# Side-chain changes in a minibinder against PhnG

The target is the phosphonate C-P lyase system protein PhnG from Micrococcales.

Target sequence: MSSTDAIAERQQWMAVLALAEVSELSAAWEAWEEKPQVERIRGPESGIVMVRGRIGSGGDRFNLGEATVVRASVRLSGGPLNEDAFGHSYVLGSNPDHAWYSAVFDGMLATTQLREKVQQAVIRPLQHAHELREAAALADAQSTKVDFLTFAREN

Starting binder sequence: GIYIDVDEVIEEMREFAEQGKLSDSQKELFEYRYEKYKELLENGSSPEDILRAVIDLVKLFITVLSQ

Folding the sequences together gives this model.
């Protein structure tokens, strides 16, 4: 696997973890049988991200508000692992558990020992659940439009 | 810190659409969420409502980046 492919793969699973429901992450962790030991290196801790944008096409940017983020870093050891592994997370929202689970699975995915198993048992089901939620969101959006556009738009 | 520039997110999403990186359903969802965001700004809606609309756009952006 090339360095570029490894970076892209990690960006993908980090996004899947960030977009998941915390209850899905909690269930996946609870079901995991051979858990490594988890030590908190940093956080979970909350931060603020400024949100900026323009009103209109030509206006100046101004502060639209502040979004909360949570981040965490963990060390994984023991269990199925040959050496310590490290996981990190940066998640929009205010739920510290979301950041913790995301960091833990990121660390497991970084290891050759666990990567494929976590991809198959955790990441792919989470990705599928997210796709279902996006399909539902689209259906809700379509239901708020005039009825004659439900089939719609030429693709 | 860092910050989210909504105009940059919108511009990058448009570029993704031009590059064929959005499915038809993702294009429709993007247009819906972008129009909602514009309506909330025009109506002088609460910061909370505007922020929620921004988060919806950002989540779609993250989705496209991850595929």
């Amino acid at each position: 696997m090339s360095s570029t492919d490894a970076i892209a793969e990690r960006q993908q699973w980090m996004a899947v973890l960030a977009l998941a429901e915390v209850s899905e992450l909690s269930a996946a962790w609870e079901a995991w049988e051979e858990k490594p030991q988890v030590e908190r290196i940093r956080g979970p801790e909350s931060g603020i991200v400024m949100v900026r944008g323009r009103i209109g096409s030509g206006g100046d940017r101004f502060n639209l508000g502040e979004a909360t983020v949570v981040r965490a870093s963990v060390r994984l050891s023991g269990g199925p692992l040959n050496e310590d592994a490290f996981g990190h997370s940066y998640v929009l929202g205010s739920n510290p558990d979301h950041a913790w689970y995301s960091a833990v699975f990121d660390g497991m995915l970084a290891t050759t020992q666990l990567r494929e198993k976590v991809q198959q048992a955790v990441i792919r089901p989470l990705q599928h659940a997210h796709e279902l939620r996006e399909a539902a969101a689209l259906a809700d959006a379509q239901s708020t439009k005039v009825d004659f556009l439900t089939f719609a738009r030429e693709n | 810190g860092i910050y989210i520039d909504v105009d940059e997110v919108i511009e990058e999403m448009r570029e993704f659409a031009e590059q064929g990186k959005l499915s038809d359903s993702q294009k429709e969802l993007f247009e819906y969420r972008y129009e909602k965001y514009k309506e909330l700004l025009e109506n002088g809606s609460s910061p909370e409502d505007i922020l929620r609309a921004v988060i919806d756009l950002v989540k779609l952006f993250i989705t496209v980046l991850s595929q």

All structures are models, and every gain, loss or tie described here is a computed estimate rather than a measurement.

## L29R

L29R scores far below the starting design. In the binder's second helix, L29 rests against target A137, whereas the arginine variant has no reliable docked model. A long, charged side chain probably suits this small nonpolar surface poorly.

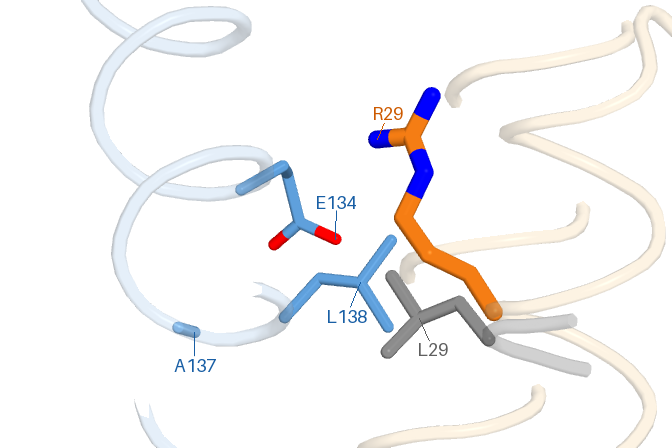
L29R beside target E134, A137 and L138, with the old side chain gray, the new one orange and target residues blue. Throughout, dashed lines are the polar contacts of just the one model drawn; a bond that most other predictions lack is treated as absent in the text.

## S66L

S66L also scores far below the starting design. Near the end of the third helix, serine touches target Q12; leucine meets Q11 and A15 instead. Binder I62 loses target L19, and binder T63 loses its hydrogen bond to E134, suggesting that the extra bulk displaces the helix.

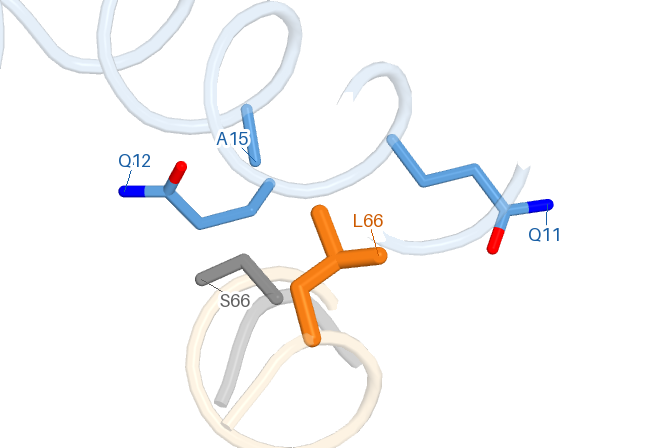
S66L with target Q11, Q12 and A15.

## L51F and I55V

This pair scores far below the starting design. In the third helix, F51 keeps target E66 but trades V51 for L64 and G65, while V55 gains a contact with target L92. Binder I4 also loses V51. The effects of the two changes cannot be separated here.

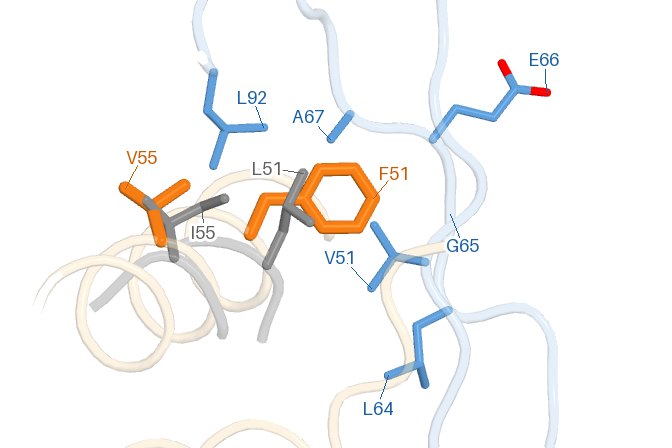
L51F and I55V with target V51, L64, G65, E66, A67 and L92.

## T63G

T63G scores above the starting design and becomes the working design. Threonine in the third helix hydrogen-bonds to target H130 and E134, which glycine only grazes. However, binder S66 gains target A15 and V16, and binder L29 gains L138. Removing the side chain may let the helices settle closer, outweighing the lost bonds.

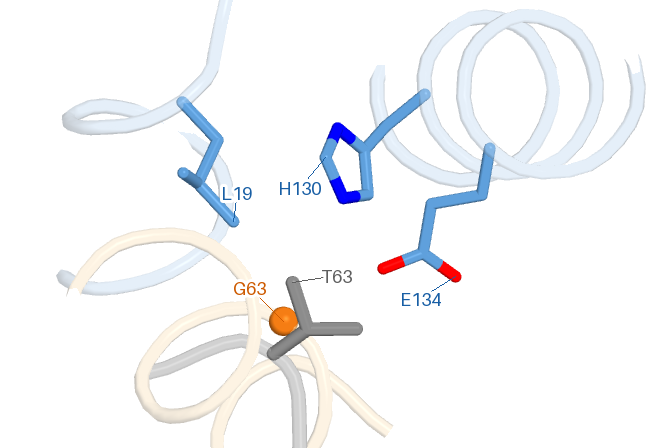
T63G with target L19, H130 and E134.

## L29F and I62K

Together, L29F and I62K score far below the working design. The original residues cover target A137 and L138, and A15 and L19, respectively; the variant has no dependable placement. Either a bulky ring or a charge could disrupt these nonpolar patches.

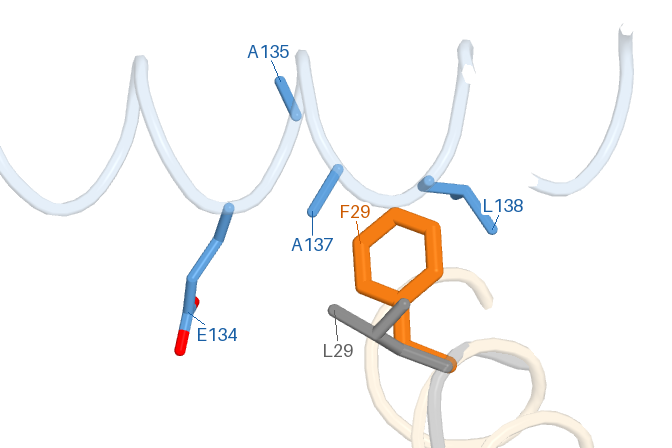
L29F near target E134, A135, A137 and L138, with the variant laid onto the earlier design's pose.

## E8K, L29V and G63E

This variant scores far below the working design. Again the model cannot place the binder with confidence. E8K puts a positive charge near target R61, L29V shortens a packing side chain, and G63E puts an acid near target E134. Any of these could contribute.

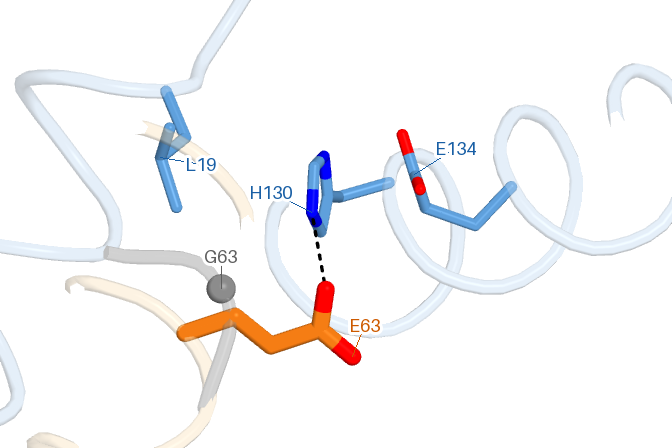
G63E with target L19, H130 and E134.

## Y3E

Y3E scores about level with the working design and is not kept. On the binder's strand, tyrosine lies against target M50 and R52 and hydrogen-bonds to R52. Glutamate retains only M50, so the tyrosine's contacts with R52 appear dispensable.

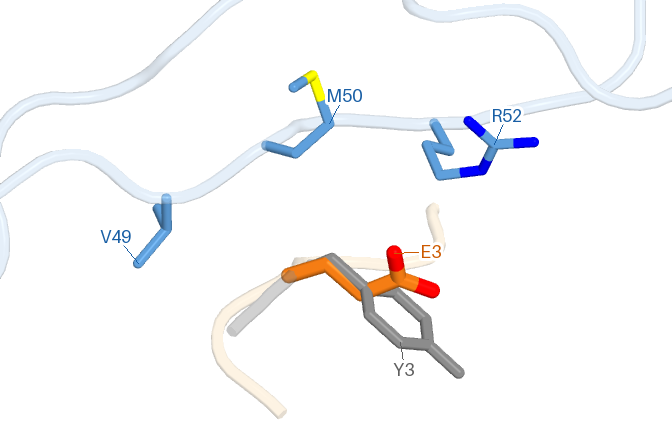
Y3E with target V49, M50 and R52.

## V6I and I62L

The pair scores above the working design, and both changes carry forward. In the first helix, I6 preserves valine's backbone hydrogen bond with target R52; in the third, L62 covers target A15 and L19 as isoleucine does. These unchanged contacts do not explain the gain.

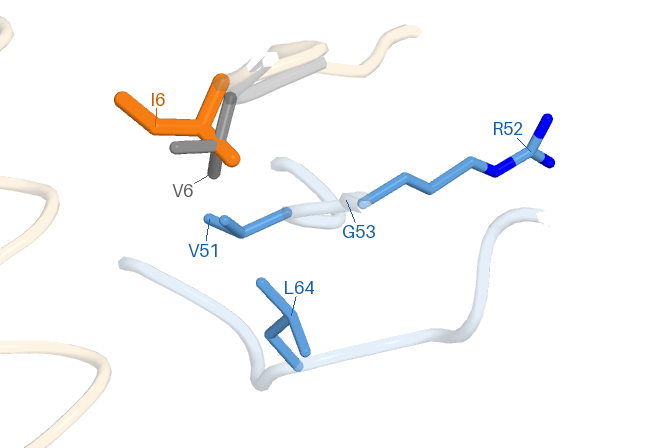
V6I with target V51, R52, G53 and L64.

## L51F

On its own, L51F scores far below the working design. Phenylalanine touches the same target residues as leucine, V51, E66 and A67, and binder E8 gains a salt bridge with target R61. The contacts do not account for the drop, though the rigid ring may fit this strand surface less well.

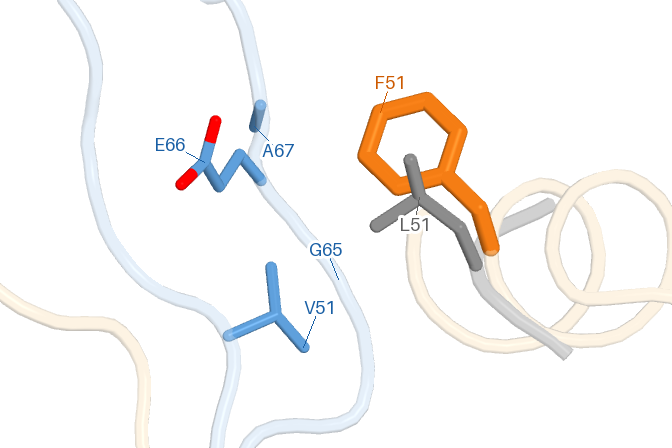
L51F with target V51, G65, E66 and A67.

## G63A and S66D

These changes together score far below the working design. Like glycine, A63 makes only marginal contact. D66 touches target Q12 and V16 but loses A15 and serine's backbone hydrogen bonds with Q12 and Q127. Binder Q26 also loses its bond to target E134. Crowding or the added charge may unseat the helix end.

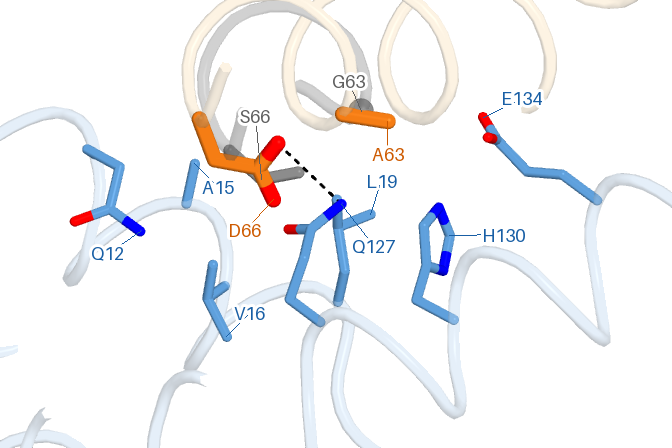
S66D and G63A with target Q12, A15, V16, L19, Q127, H130 and E134.

## E28Q and L51F

This combination scores below the working design. In the second helix, Q28 keeps glutamate's packing against target L138 and its hydrogen bond to Q142, while F51 adds target G65 to leucine's partners. The drop is smaller than with L51F alone, so E28Q may compensate in part.

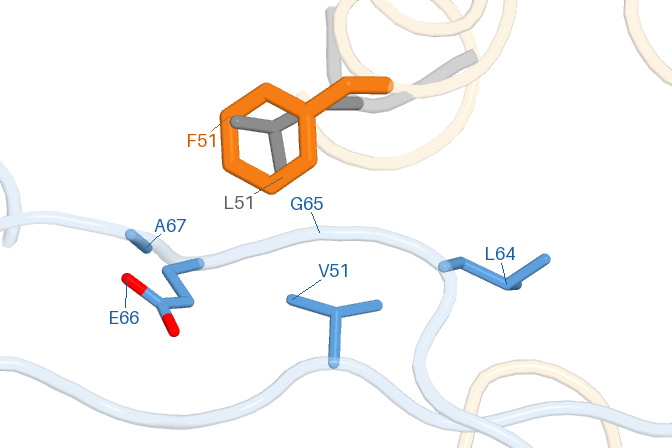
L51F with target V51, L64, G65, E66 and A67.

## D5W and Q26Y

D5W with Q26Y scores far below the working design. On the binder's strand, W5 lies against target R52 and R61 but cannot form aspartate's salt bridge with R61. In the second helix, Y26 loses glutamine's hydrogen bond to target E134, and binder D7 loses its bond to the target's R54 backbone. New contacts, including a salt bridge from binder R33 to E134, apparently do not make up for this.

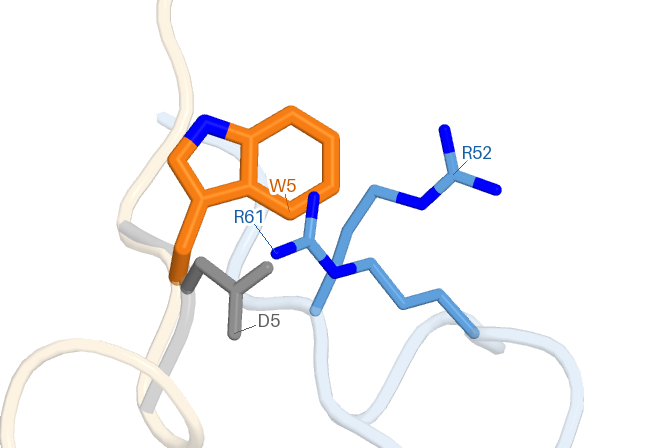
D5W with target R52 and R61.

## Q26E

Q26E alone scores far below the working design. Glutamine can donate a hydrogen bond to target E134, whereas glutamate makes no stable target contact, and binder L29 loses E134 as well. Replacing a donor with a like charge probably turns attraction into repulsion.

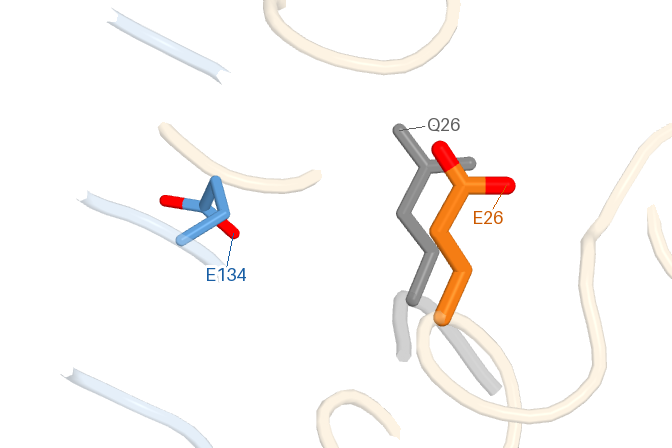
Q26E with target E134.

## I2N, S25T and L65I

This variant scores above the working design and replaces it. In the N-terminal loop, N2 keeps the backbone bond with target M50 and exchanges packing on V49 and Y90 for a hydrogen bond to Y90. T25 packs against target E134 and L138, and I65 against Q11 and A15, where their predecessors make only glancing contacts. Binder V58 also gains target L92. No single change can be credited.

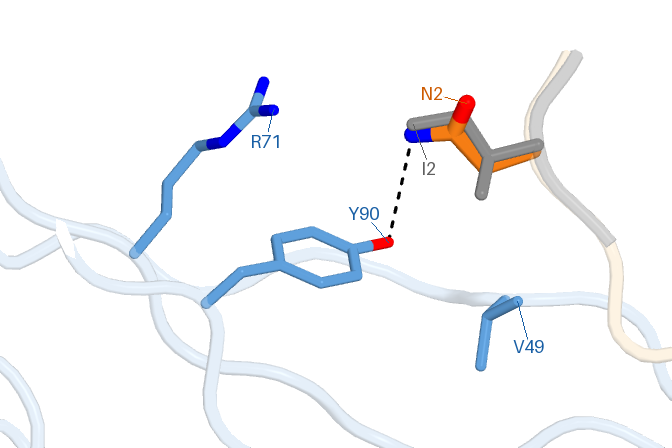
I2N with target V49, R71 and Y90.

## I4M, L29V and I50M

These three score far below the working design. M4 preserves the strand's contacts and M50 in the binder gains target L64, but V29 keeps only target L138, losing E134 and A137. Binder T25 and Q26 also lose E134, and binder Y32 loses A141. This pattern suggests a loosened second helix, although L29V is not isolated.

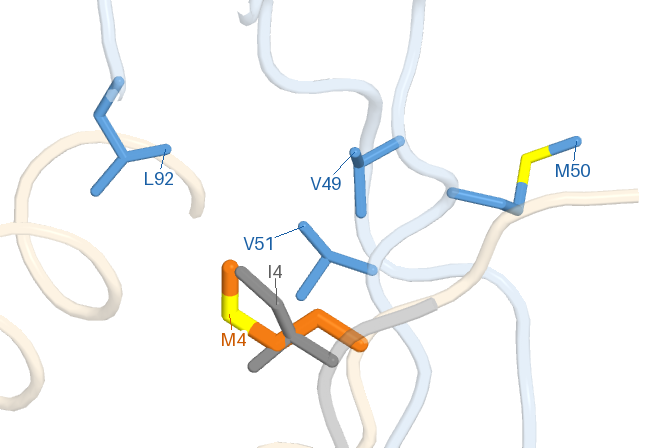
I4M with target V49, M50, V51 and L92.

## T25I, V54A and S66N

The variant scores far below the working design. I25 adds target A135, but A54 largely gives up valine's packing on target V51. N66 touches only target Q12, without serine's backbone bonds or its contacts with A15 and V16. Binder I55 and V58 both lose target L92, consistent with a shifted third helix.

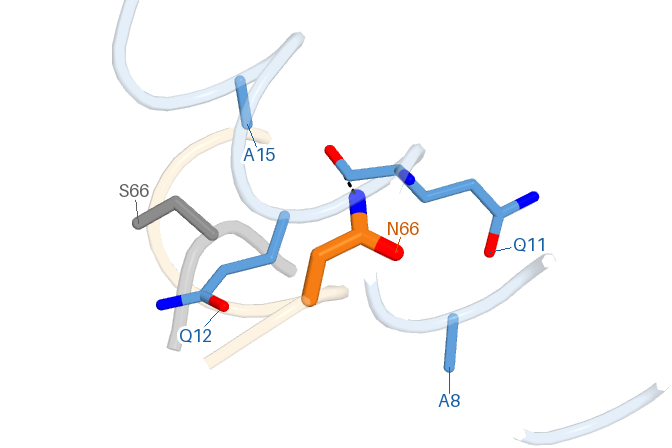
S66N near target A8, Q11, Q12 and A15, with the old binder laid onto the new pose.

## Y32F, L60R and G63K

This set scores far below the working design. F32 retains tyrosine's contact with target A141. R60 now brushes target L19 rather than E134, and K63 brushes Q11 and Y90, far from glycine's neighbors. Binder L62 moves from target A15 to L92, which I55 and V58 lose. The long cationic side chains may force the third helix to reposition.

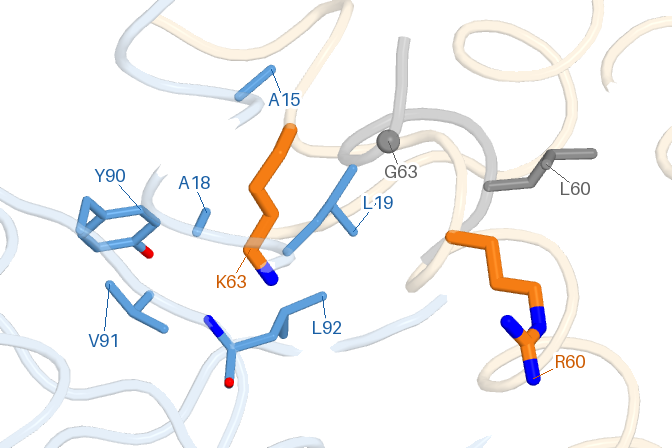
G63K and L60R near target A15, A18, L19, Y90, V91 and L92, with the old binder laid onto the new pose.

## K59Y

K59Y scores roughly even with the working design and is not adopted. In the third helix, tyrosine keeps lysine's contact with target L19 and adds L92, with no evident benefit.

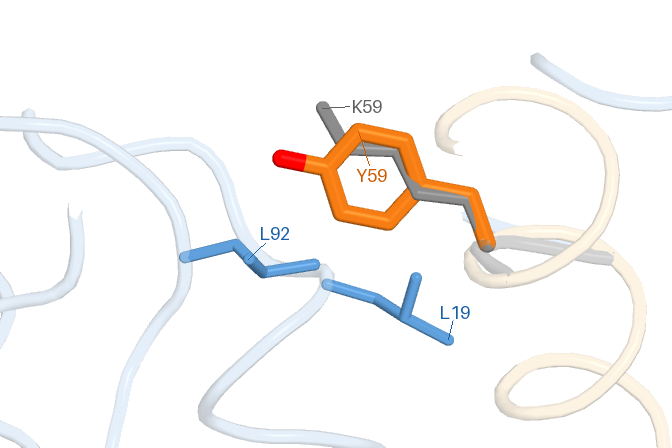
K59Y with target L19 and L92.

## Final design

The best design carries I2N, V6I, S25T, I62L, T63G and L65I. It scores far above the starting design, and its interface is predicted with confidence.

Final binder sequence: GNYIDIDEVIEEMREFAEQGKLSDTQKELFEYRYEKYKELLENGSSPEDILRAVIDLVKLFLGVISQ

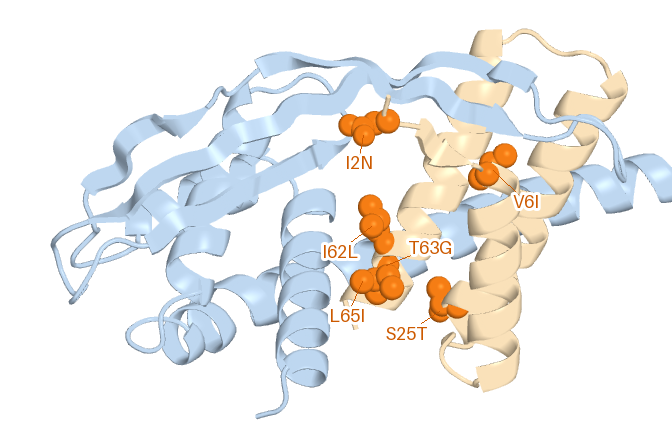
The final complex, with the target pale blue, the binder pale orange and side chains that differ from the start as orange spheres.

## What the predictions favor

The predictions favor a binder whose N-terminal segment pairs with the target's strand, through backbone bonds from N2, I4 and I6 to target M50 and R52. Acidic binder residues D5 and D7 complement target R61 and R54. Binder position 3 tolerates either tyrosine or glutamate.

In the second helix, the favored residues are leucine at 29, against target A137 and L138, and a neutral hydrogen-bond donor at 26, facing target E134. Binder T25, E28 and Y32 extend the contact along this target helix.

The third helix favors moderately sized aliphatic side chains: binder L51 and V54 on target V51, I55 and V58 on L92, and L62 and I65 around A15. Position 59 accepts lysine or tyrosine. Small residues fare best at 63 and 66, specifically glycine and serine.

The clearest changes to avoid, each tested alone, are arginine at 29, glutamate at 26, phenylalanine at 51 and leucine at 66. Charges at 60, 62 and 63 also appear unfavorable, though they occur only alongside other changes. Across these models, fit appears to matter more than added bulk or extra contacts.